Designing a minibinder against sigma-70 region 4

The target is region 4 of a sigma-70 protein from Micromonosporaceae, and the sequence shown may be a single domain of the whole protein. Its site is mostly helical: two stretches of helix, joined by a short loop, display a mix of charged, polar and nonpolar side chains.

Target sequence: MSRRDIFTDVAAILHPIPQPREAGDEDHEGFLEGRHQATEEQRQAEENLRLAWEEGGQDPLIGALAAARRAKEEAEQRIRELLAYGREFVQPRPYTLGDLAAAAGMSISGVRTAYGHRDADAVATATGGKPREWRAPDPDDGKAST

Starting binder, 91 residues: SEPVEEMKRAIRRFLEAFFANPELEPDEFVTVMNGFDRYLNRSTLYTRSEKEELRRFFREVMRPHMRAFLRRWERSGLGGASARRARRARR

The predicted pose of the binder on its target:
């Protein structure tokens, strides 16, 4: 029995099947459809992992970790841009450091050091917006201590 | 059908561009296949049979591209994936 098949296991980690939270949830049309969709996604992901290994030499566990790391890096960049947006672009007042820190899962001091002028420039490019009075490069861009 | 044939042409164009990217790394192969599967699973433009045909077509276009990529990747010597691939290669 190949229950220990690495492709099956990695696909299950990446595409978990929803479980009912309360008795009766499994009878709801929306829950049943969602579970069917997740089951198909898991099966399809397993097939894709096998194909990438067989044809492209991509180890299923290492590949899944690398893809997850790339997604994490992209999410971290998005967080930096959103923090820059909330602090430097929003009018009439910036979002508070406390609210941003709570939402981003970091300390207030972490928010202060998380973004710099490069992030604000990316936001300006993406939104067409103009940052608050902060237009000159910070002398210690991205490395300032509070 | 005409929508299916149009999508097959789009798949070919997309994958040509995807594999022409000089920054492409092997960890993106599964991501792109899963992305197309998700698109199909959510689409209302195709029957169930047509979705299976398109999914199969996507995989068949992927195969030769991935084989060619792996040969170039191994020759370049850049990734640890090539060492792992060599340990598990059939020839």
């Amino acid at each position: 029995m190949s229950r220990r098949d690495i492709f099956t296991d990695v696909a299950a980690i990446l595409h978990p099947i929803p479980q009912p939270r309360e008795a009766g949830d499994e009878d709801h049309e929306g829950f049943l459809e969602g579970r069917h969709q997740a089951t198909e996604e898991q099966r399809q992901a397993e097939e894709n992992l096998r194909l990438a290994w067989e044809e492209g030499g991509q180890d299923p566990l290492i590949g899944a970790l690398a893809a997850a790391r790339r997604a994490k890096e992209e999410a971290e960049q998005r967080i930096r841009e959103l923090l820059a947006y909330g602090r430097e672009f929003v009018q009439p007042r910036p979002y508070t450091l406390g609210d941003l820190a709570a939402a981003a899962g970091m300390s207030i001091s972490g928010v202060r050091t998380a973004y710099g002028h490069r992030d604000a420039d990316a936001v300006a490019t993406a939104t067409g917006g103009k940052p608050r009075e902060w237009r000159a490069p910070d002398p210690d861009d991205g490395k300032a201590s509070t | 059908s005409e929508p299916v044939e149009e999508m097959k042409r789009a798949i070919r164009r997309f994958l040509e561009a995807f594999f022409a990217n000089p920054e492409l790394e092997p960890d993106e192969f599964v991501t792109v296949m899963n992305g197309f599967d998700r698109y199909l699973n959510r689409s209302t433009l195709y029957t169930r049979s047509e979705k299976e045909e398109l999914r199969r077509f996507f995989r068949e276009v992927m195969r030769p591209h991935m084989r060619a990529f792996l040969r170039r990747w191994e020759r370049s010597g850049l990734g640890g994936a090539s060492a792992r691939r060599a340990r598990r290669a059939r020839r």

All structures and binding changes here come from computational prediction, and none has been measured. Replacements are always in the binder, and each design is built on and compared with the working design, the best one so far.

1. What does D37N+S82L, in helices 2 and 4, do to the starting binder? Prediction: Computed binding goes far down. Binder Asp37 had rested against target Gln44 and hydrogen-bonded to target Asn48, while Ser82 had no stable partner. The variant has no reliable placement on the target. Asparagine keeps aspartate's shape without its charge, so the carboxylate may matter, though this pair does not isolate it.

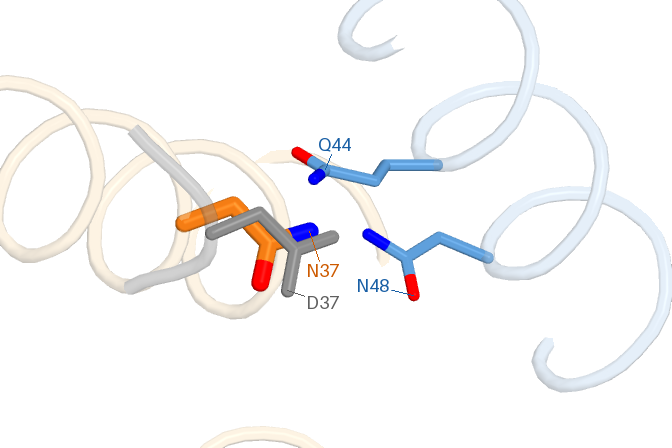
D37N, with the old side chain in gray, the new one in orange, and target Gln44 and Asn48 in blue. Throughout, dashed lines are the polar contacts of just the one model drawn; the discussion ignores those that don't recur across predictions.

2. How does N41H+M66R, in helices 2 and 3, fare? Prediction: It is a much poorer predicted binder, with no dependable bound arrangement. Binder Asn41 had hydrogen-bonded to target Gln44, and Met66 had lain against target Leu51 and Glu55. A bulky ring could spoil that bond, or a charge could sit badly beside the leucine.

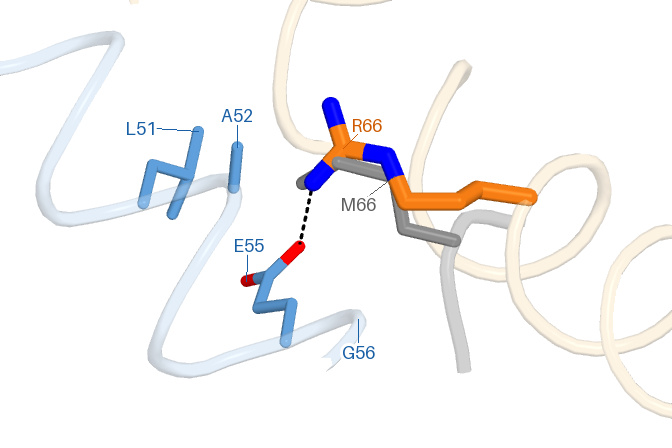
M66R with target Leu51, Ala52, Glu55 and Gly56.

3. What follows from D27E+D37E, both in helix 2? Prediction: The pair is predicted to impair binding severely. Binder Asp27 had touched target Ala66 and formed a salt bridge with target Arg70, while Asp37 had engaged target Gln44 and Asn48. The binder's position now becomes uncertain. Both charges survive, which suggests that the extra length is unwelcome at one or both positions.

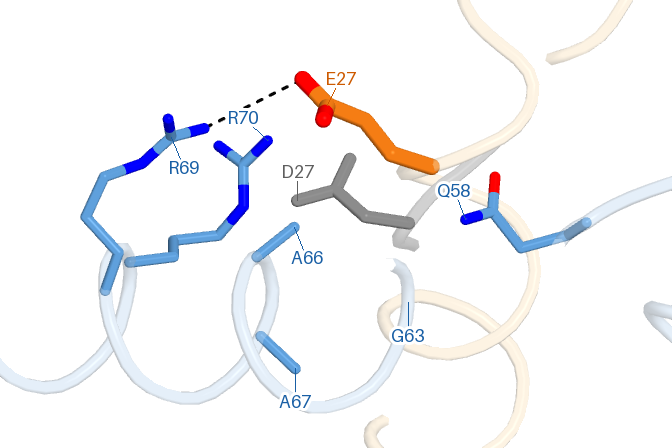
D27E with target Gln58, Ala66, Ala67 and Arg70.

4. What is the effect of E28Q+S82L, in helices 2 and 4? Prediction: Computed binding goes up, and this becomes the working design. Binder Gln28 leans on target Arg70 as the glutamate did, and Leu82, like the serine, makes no lasting contact. The contacts do not explain the gain, and neither replacement can take sole credit.

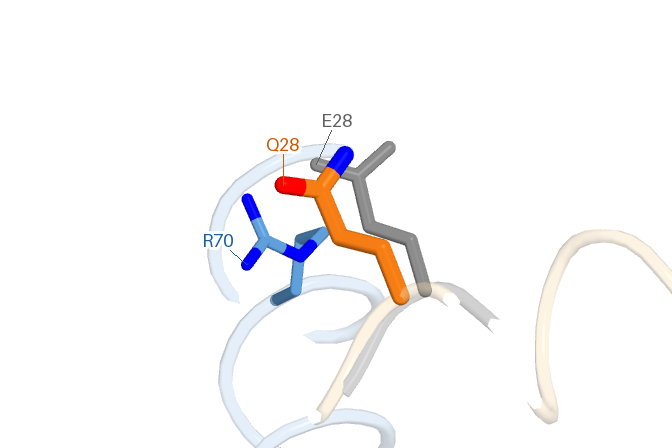
E28Q beside target Arg70.

5. How does R59L+M66Y, both in helix 3, compare? Prediction: Computed binding is about level, so the pair is not kept. Binder Leu59 still meets target Leu51 but gives up arginine's salt bridge to target Glu47 and hydrogen bond to Asn48. Binder Tyr66 touches target Glu55 and Gly56, where methionine touched Leu51 and Glu55. The lost bonds seem dispensable or offset by shifts elsewhere.

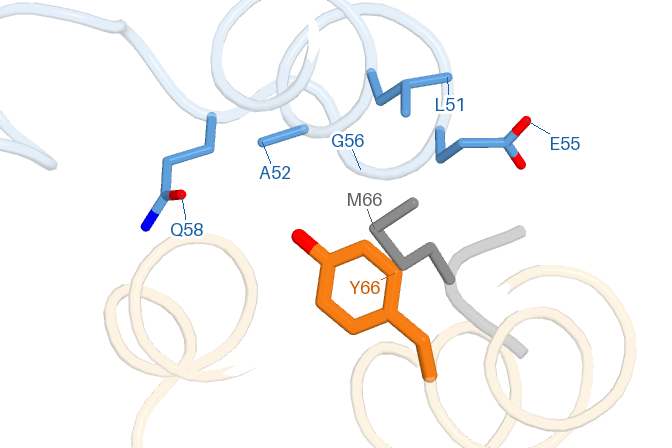
M66Y with target Leu51, Glu55 and Gly56.

6. What happens with N34Q+R87W, in helices 2 and 4? Prediction: Modelled binding hardly moves, and the working design stands. Binder Gln34 only grazes target Asn48 and Ala67, losing asparagine's hydrogen bond to the former. Position 87, previously unengaged, now sets a tryptophan against target Ile6 and Trp53, and the binder shifts. The new nonpolar contact may offset the lost bond.

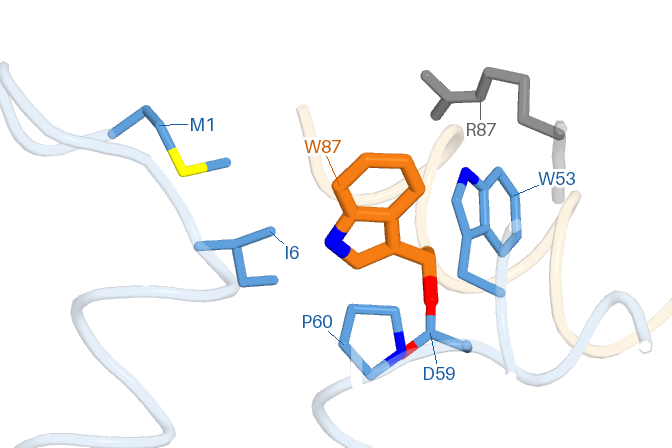
R87W near target Ile6 and Trp53, with the old binder laid onto the new pose.

7. What does R48A+M66I, both in helix 3, do? Prediction: It leaves predicted binding essentially unchanged and is set aside. Binder position 48 has no regular partner before or after. The branched Ile66 keeps target Glu55 but loses Leu51, suggesting that methionine's reach to that leucine is not essential.

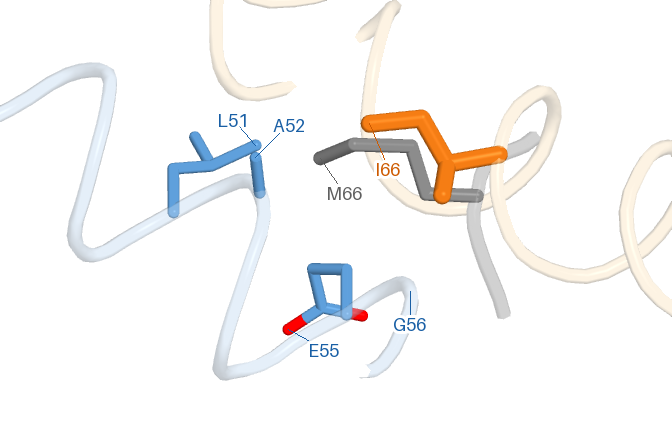
M66I with target Leu51, Ala52, Glu55 and Gly56.

8. How does F29H+M33Q, both in helix 2, turn out? Prediction: This is a poorer predicted binder and is dropped. Binder His29 trades phenylalanine's contact with target Gly56 for a hydrogen bond to target Gln58. Binder Gln33 retains target Asn48 but loses Leu51. Both replacements add polarity, so reduced nonpolar packing is a plausible cause.

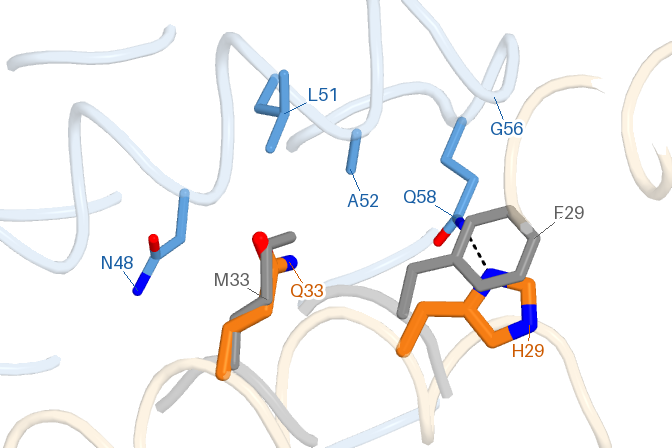
M33Q+F29H with target Asn48, Leu51, Gly56 and Gln58.

9. What comes of E25Q+R63L, in the loop before helix 2 and in helix 3? Prediction: Computed binding holds steady, and neither replacement is adopted here. Binder residue 25 only brushes target Arg70 in either form. Leu63 preserves arginine's packing against target Leu51 and Glu55 without the salt bridge to Glu55, so that bridge appears optional.

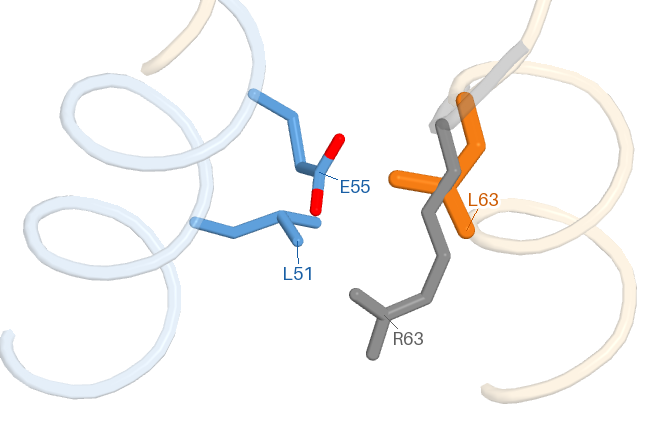
R63L with target Leu51 and Glu55.

10. What is expected of R55D+L70I, both in helix 3? Prediction: It is a comparable predicted binder, so the working design stays. Binder Arg55 had rested on target Gln44, whereas the shorter Asp55 finds no consistent partner. Ile70 meets target Gly56 just as leucine did. Even a charge reversal seems tolerated at position 55.

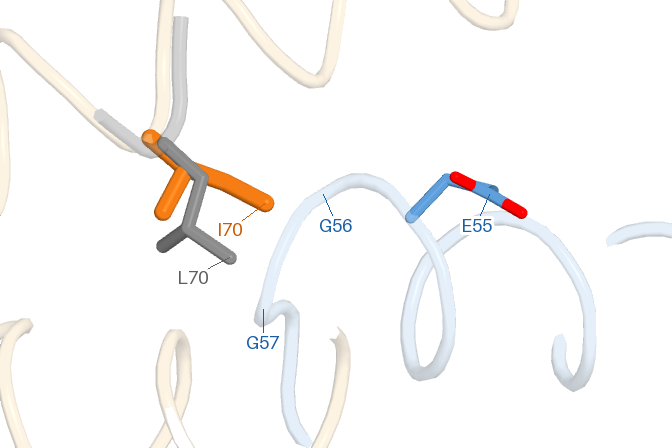
L70I with target Glu55, Gly56 and Gly57.

11. How does E25Q+R71P, in the loop before helix 2 and in helix 3, fare? Prediction: It is predicted to improve binding and becomes the working design. Binder Gln25 now settles against target Arg70, which glutamate only brushed, while position 71 remains unengaged. Elsewhere, binder Asp27, Asn34 and Met66 gain contacts with target Ala67, Ala45 and Ala52 respectively, and binder Phe29 and Leu70 ease away from target Gly56. Proline may reshape its helix, but its role is not isolated, and E25Q brought no gain alongside R63L.

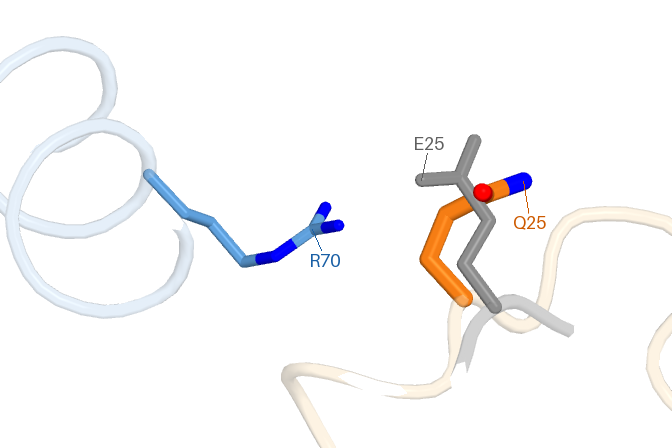
E25Q beside target Arg70.

12. What does D27I+R90Y, in helix 2 and the C-terminal loop, do? Prediction: Computed binding drops sharply, and no trustworthy complex emerges. Binder Asp27 had made a backbone hydrogen bond to target Gln58, packed against Ala66 and Ala67, and paired with Arg70. Binder Arg90 had lain on target Trp53. Isoleucine cannot form the salt bridge, a likely cost, although the tyrosine may contribute.

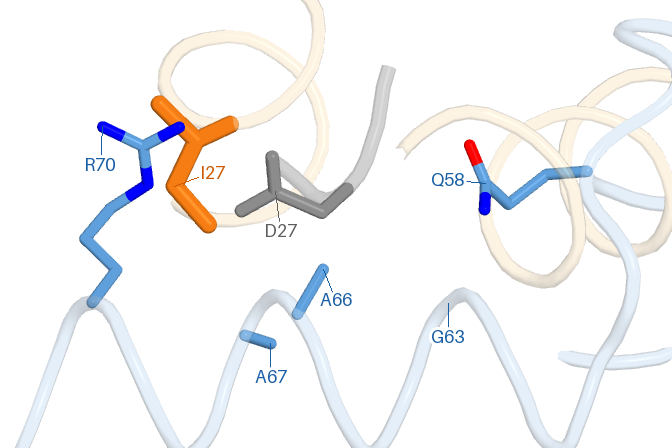
D27I, laid onto the earlier design's pose, with target Gln58, Ala66, Ala67 and Arg70.

13. What results from S49A+L70F, both in helix 3? Prediction: There is no appreciable change in predicted binding, and the pair is left behind. Binder position 49 has no steady partner either way. Phe70 covers target Gly56 and Gly57, where leucine merely skimmed Gly56, so extra contact with these glycines seems to add little.

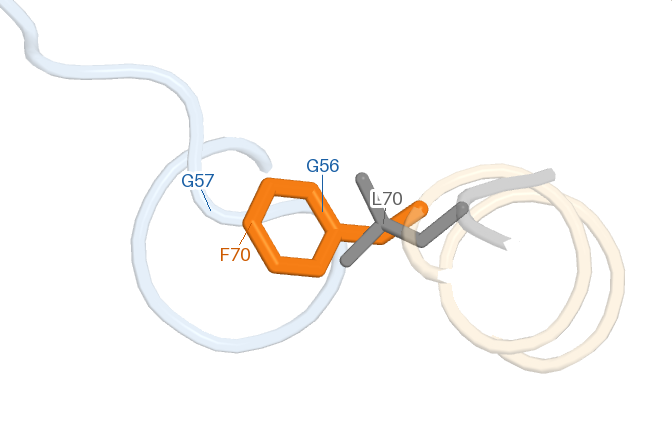
L70F with target Gly56 and Gly57.

14. How does N34L+R67V, in helices 2 and 3, compare? Prediction: It is a far poorer predicted binder. Binder Leu34 stays against target Ala45 but cannot hydrogen-bond to target Asn48, and Val67 touches target Glu55 without arginine's salt bridge. Either polar loss could matter, as could lost packing by binder Val30 and Met33. Design 6 gave up the same hydrogen bond at no net cost, so that bond alone is an uncertain explanation.

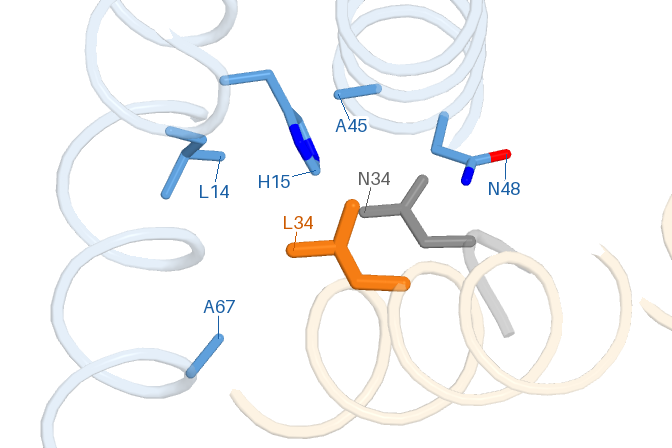
N34L with target His15, Ala45 and Asn48.

15. What happens with D37L+R63H, in helices 2 and 3? Prediction: Computed binding falls steeply, leaving no credible docked arrangement. Binder Asp37 had hydrogen-bonded to target Asn48, which a leucine side chain cannot do, and Arg63 had bridged to target Glu55. That bridge was spared without penalty in design 9, so suspicion falls more on D37L, though histidine may bring its own problems.

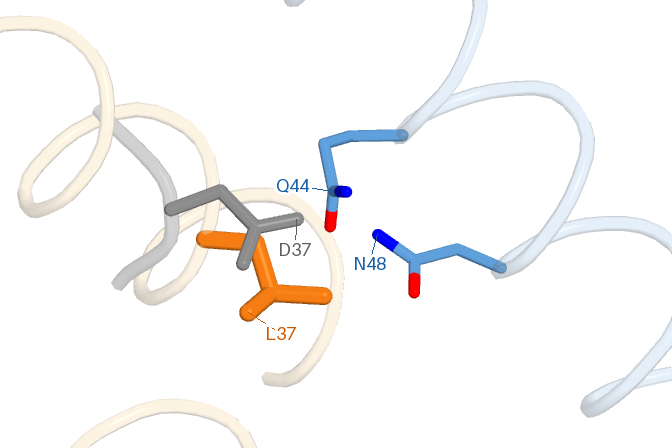
D37L with target Gln44 and Asn48.

16. What is the effect of M33L+D37L, both in helix 2? Prediction: The pair is predicted to impair binding greatly, and the binder cannot be placed with confidence. Binder Met33 had spanned target Asn48 and Leu51, a turn away from Asp37. Every design that replaces Asp37 has now lost its placement, which points to a need for this short acid, although it was never changed alone.

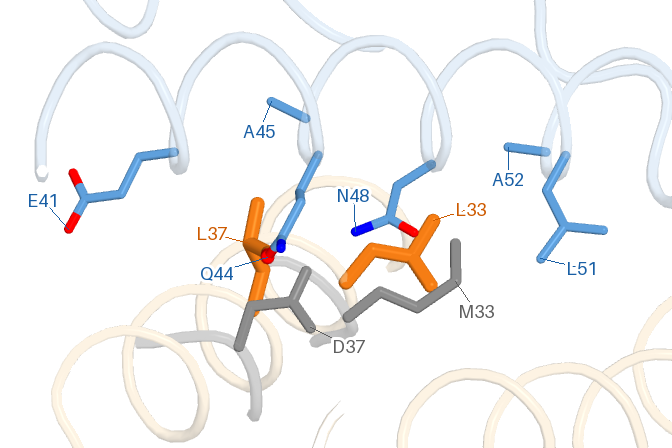
M33L+D37L with target Gln44, Ala45, Asn48 and Leu51.

17. What follows from N34D+R59F, in helices 2 and 3? Prediction: Computed binding goes down by a wide margin. Binder Asp34 still hydrogen-bonds to target Asn48 but leaves Ala45, Phe59 keeps arginine's contact with target Leu51, and Met66 loses target Ala52. These modest changes do not account for so large a fall. A new negative charge near binder Asp37 or a rigid ring at 59 might be responsible.

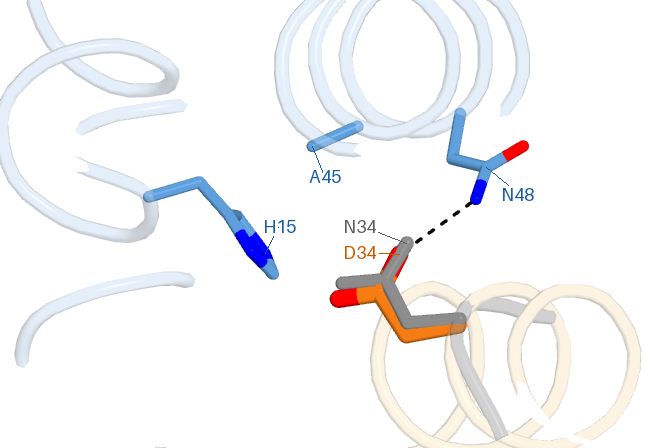
N34D with target His15, Ala45 and Asn48.

18. How does D27M+T31W, both in helix 2, turn out? Prediction: The result is a much poorer predicted binder. Binder Met27 lies against target Gly63 and Ala66, without the bonds to Gln58 and Arg70. Binder Trp31 only skims target Arg70, as threonine skimmed Ala67, and binder Gln28 loses its contact with that arginine. Together with designs 3 and 12, this suggests that position 27 needs both the charge and the short reach of aspartate.

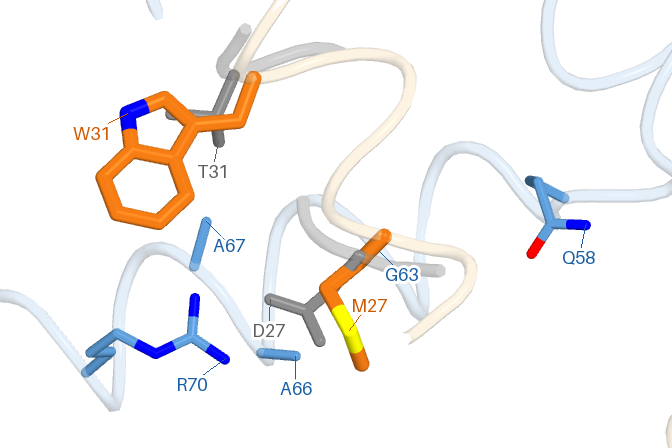
D27M+T31W with target Gln58, Gly63, Ala66, Ala67 and Arg70.

The best overall is design 11, which carries E25Q+E28Q+R71P+S82L. It is a far better predicted binder than the start, and its interface is modelled with confidence.

Final sequence: SEPVEEMKRAIRRFLEAFFANPELQPDQFVTVMNGFDRYLNRSTLYTRSEKEELRRFFREVMRPHMRAFLPRWERSGLGGALARRARRARR

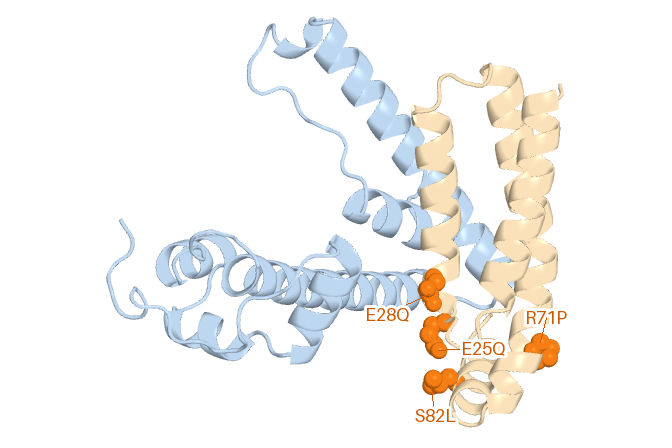
The final complex, with the target pale blue, the binder pale orange, and side chains that differ from the start as orange spheres.

The predictions favor a binder whose helix 2 presents short polar side chains to both target helices: Asp27 to target Arg70 and the nearby alanines, Asp37 to target Gln44 and Asn48, and Asn34 to target Ala45 and Asn48. Between them, nonpolar Val30 and Met33 cover target Asn48, Leu49 and Leu51. Neutral glutamines at binder positions 25 and 28 sit well against target Arg70, though they arrived with Pro71 and Leu82, and no replacement was tested singly.

Helix 3 lies along target Glu47, Leu51 and Glu55 and appears more forgiving, accepting Asp55, Leu59, Leu63, Tyr66 or Ile66, and Ile70 or Phe70 in the binder without predicted gain. Above all, the predictions argue against replacing binder Asp27 or Asp37, even with glutamate. With less certainty, they disfavor leucine or aspartate at 34, polar replacements at 29 and 33 together, histidine at 41, phenylalanine at 59, arginine at 66, and giving up the salt bridge from binder Arg67 to target Glu55.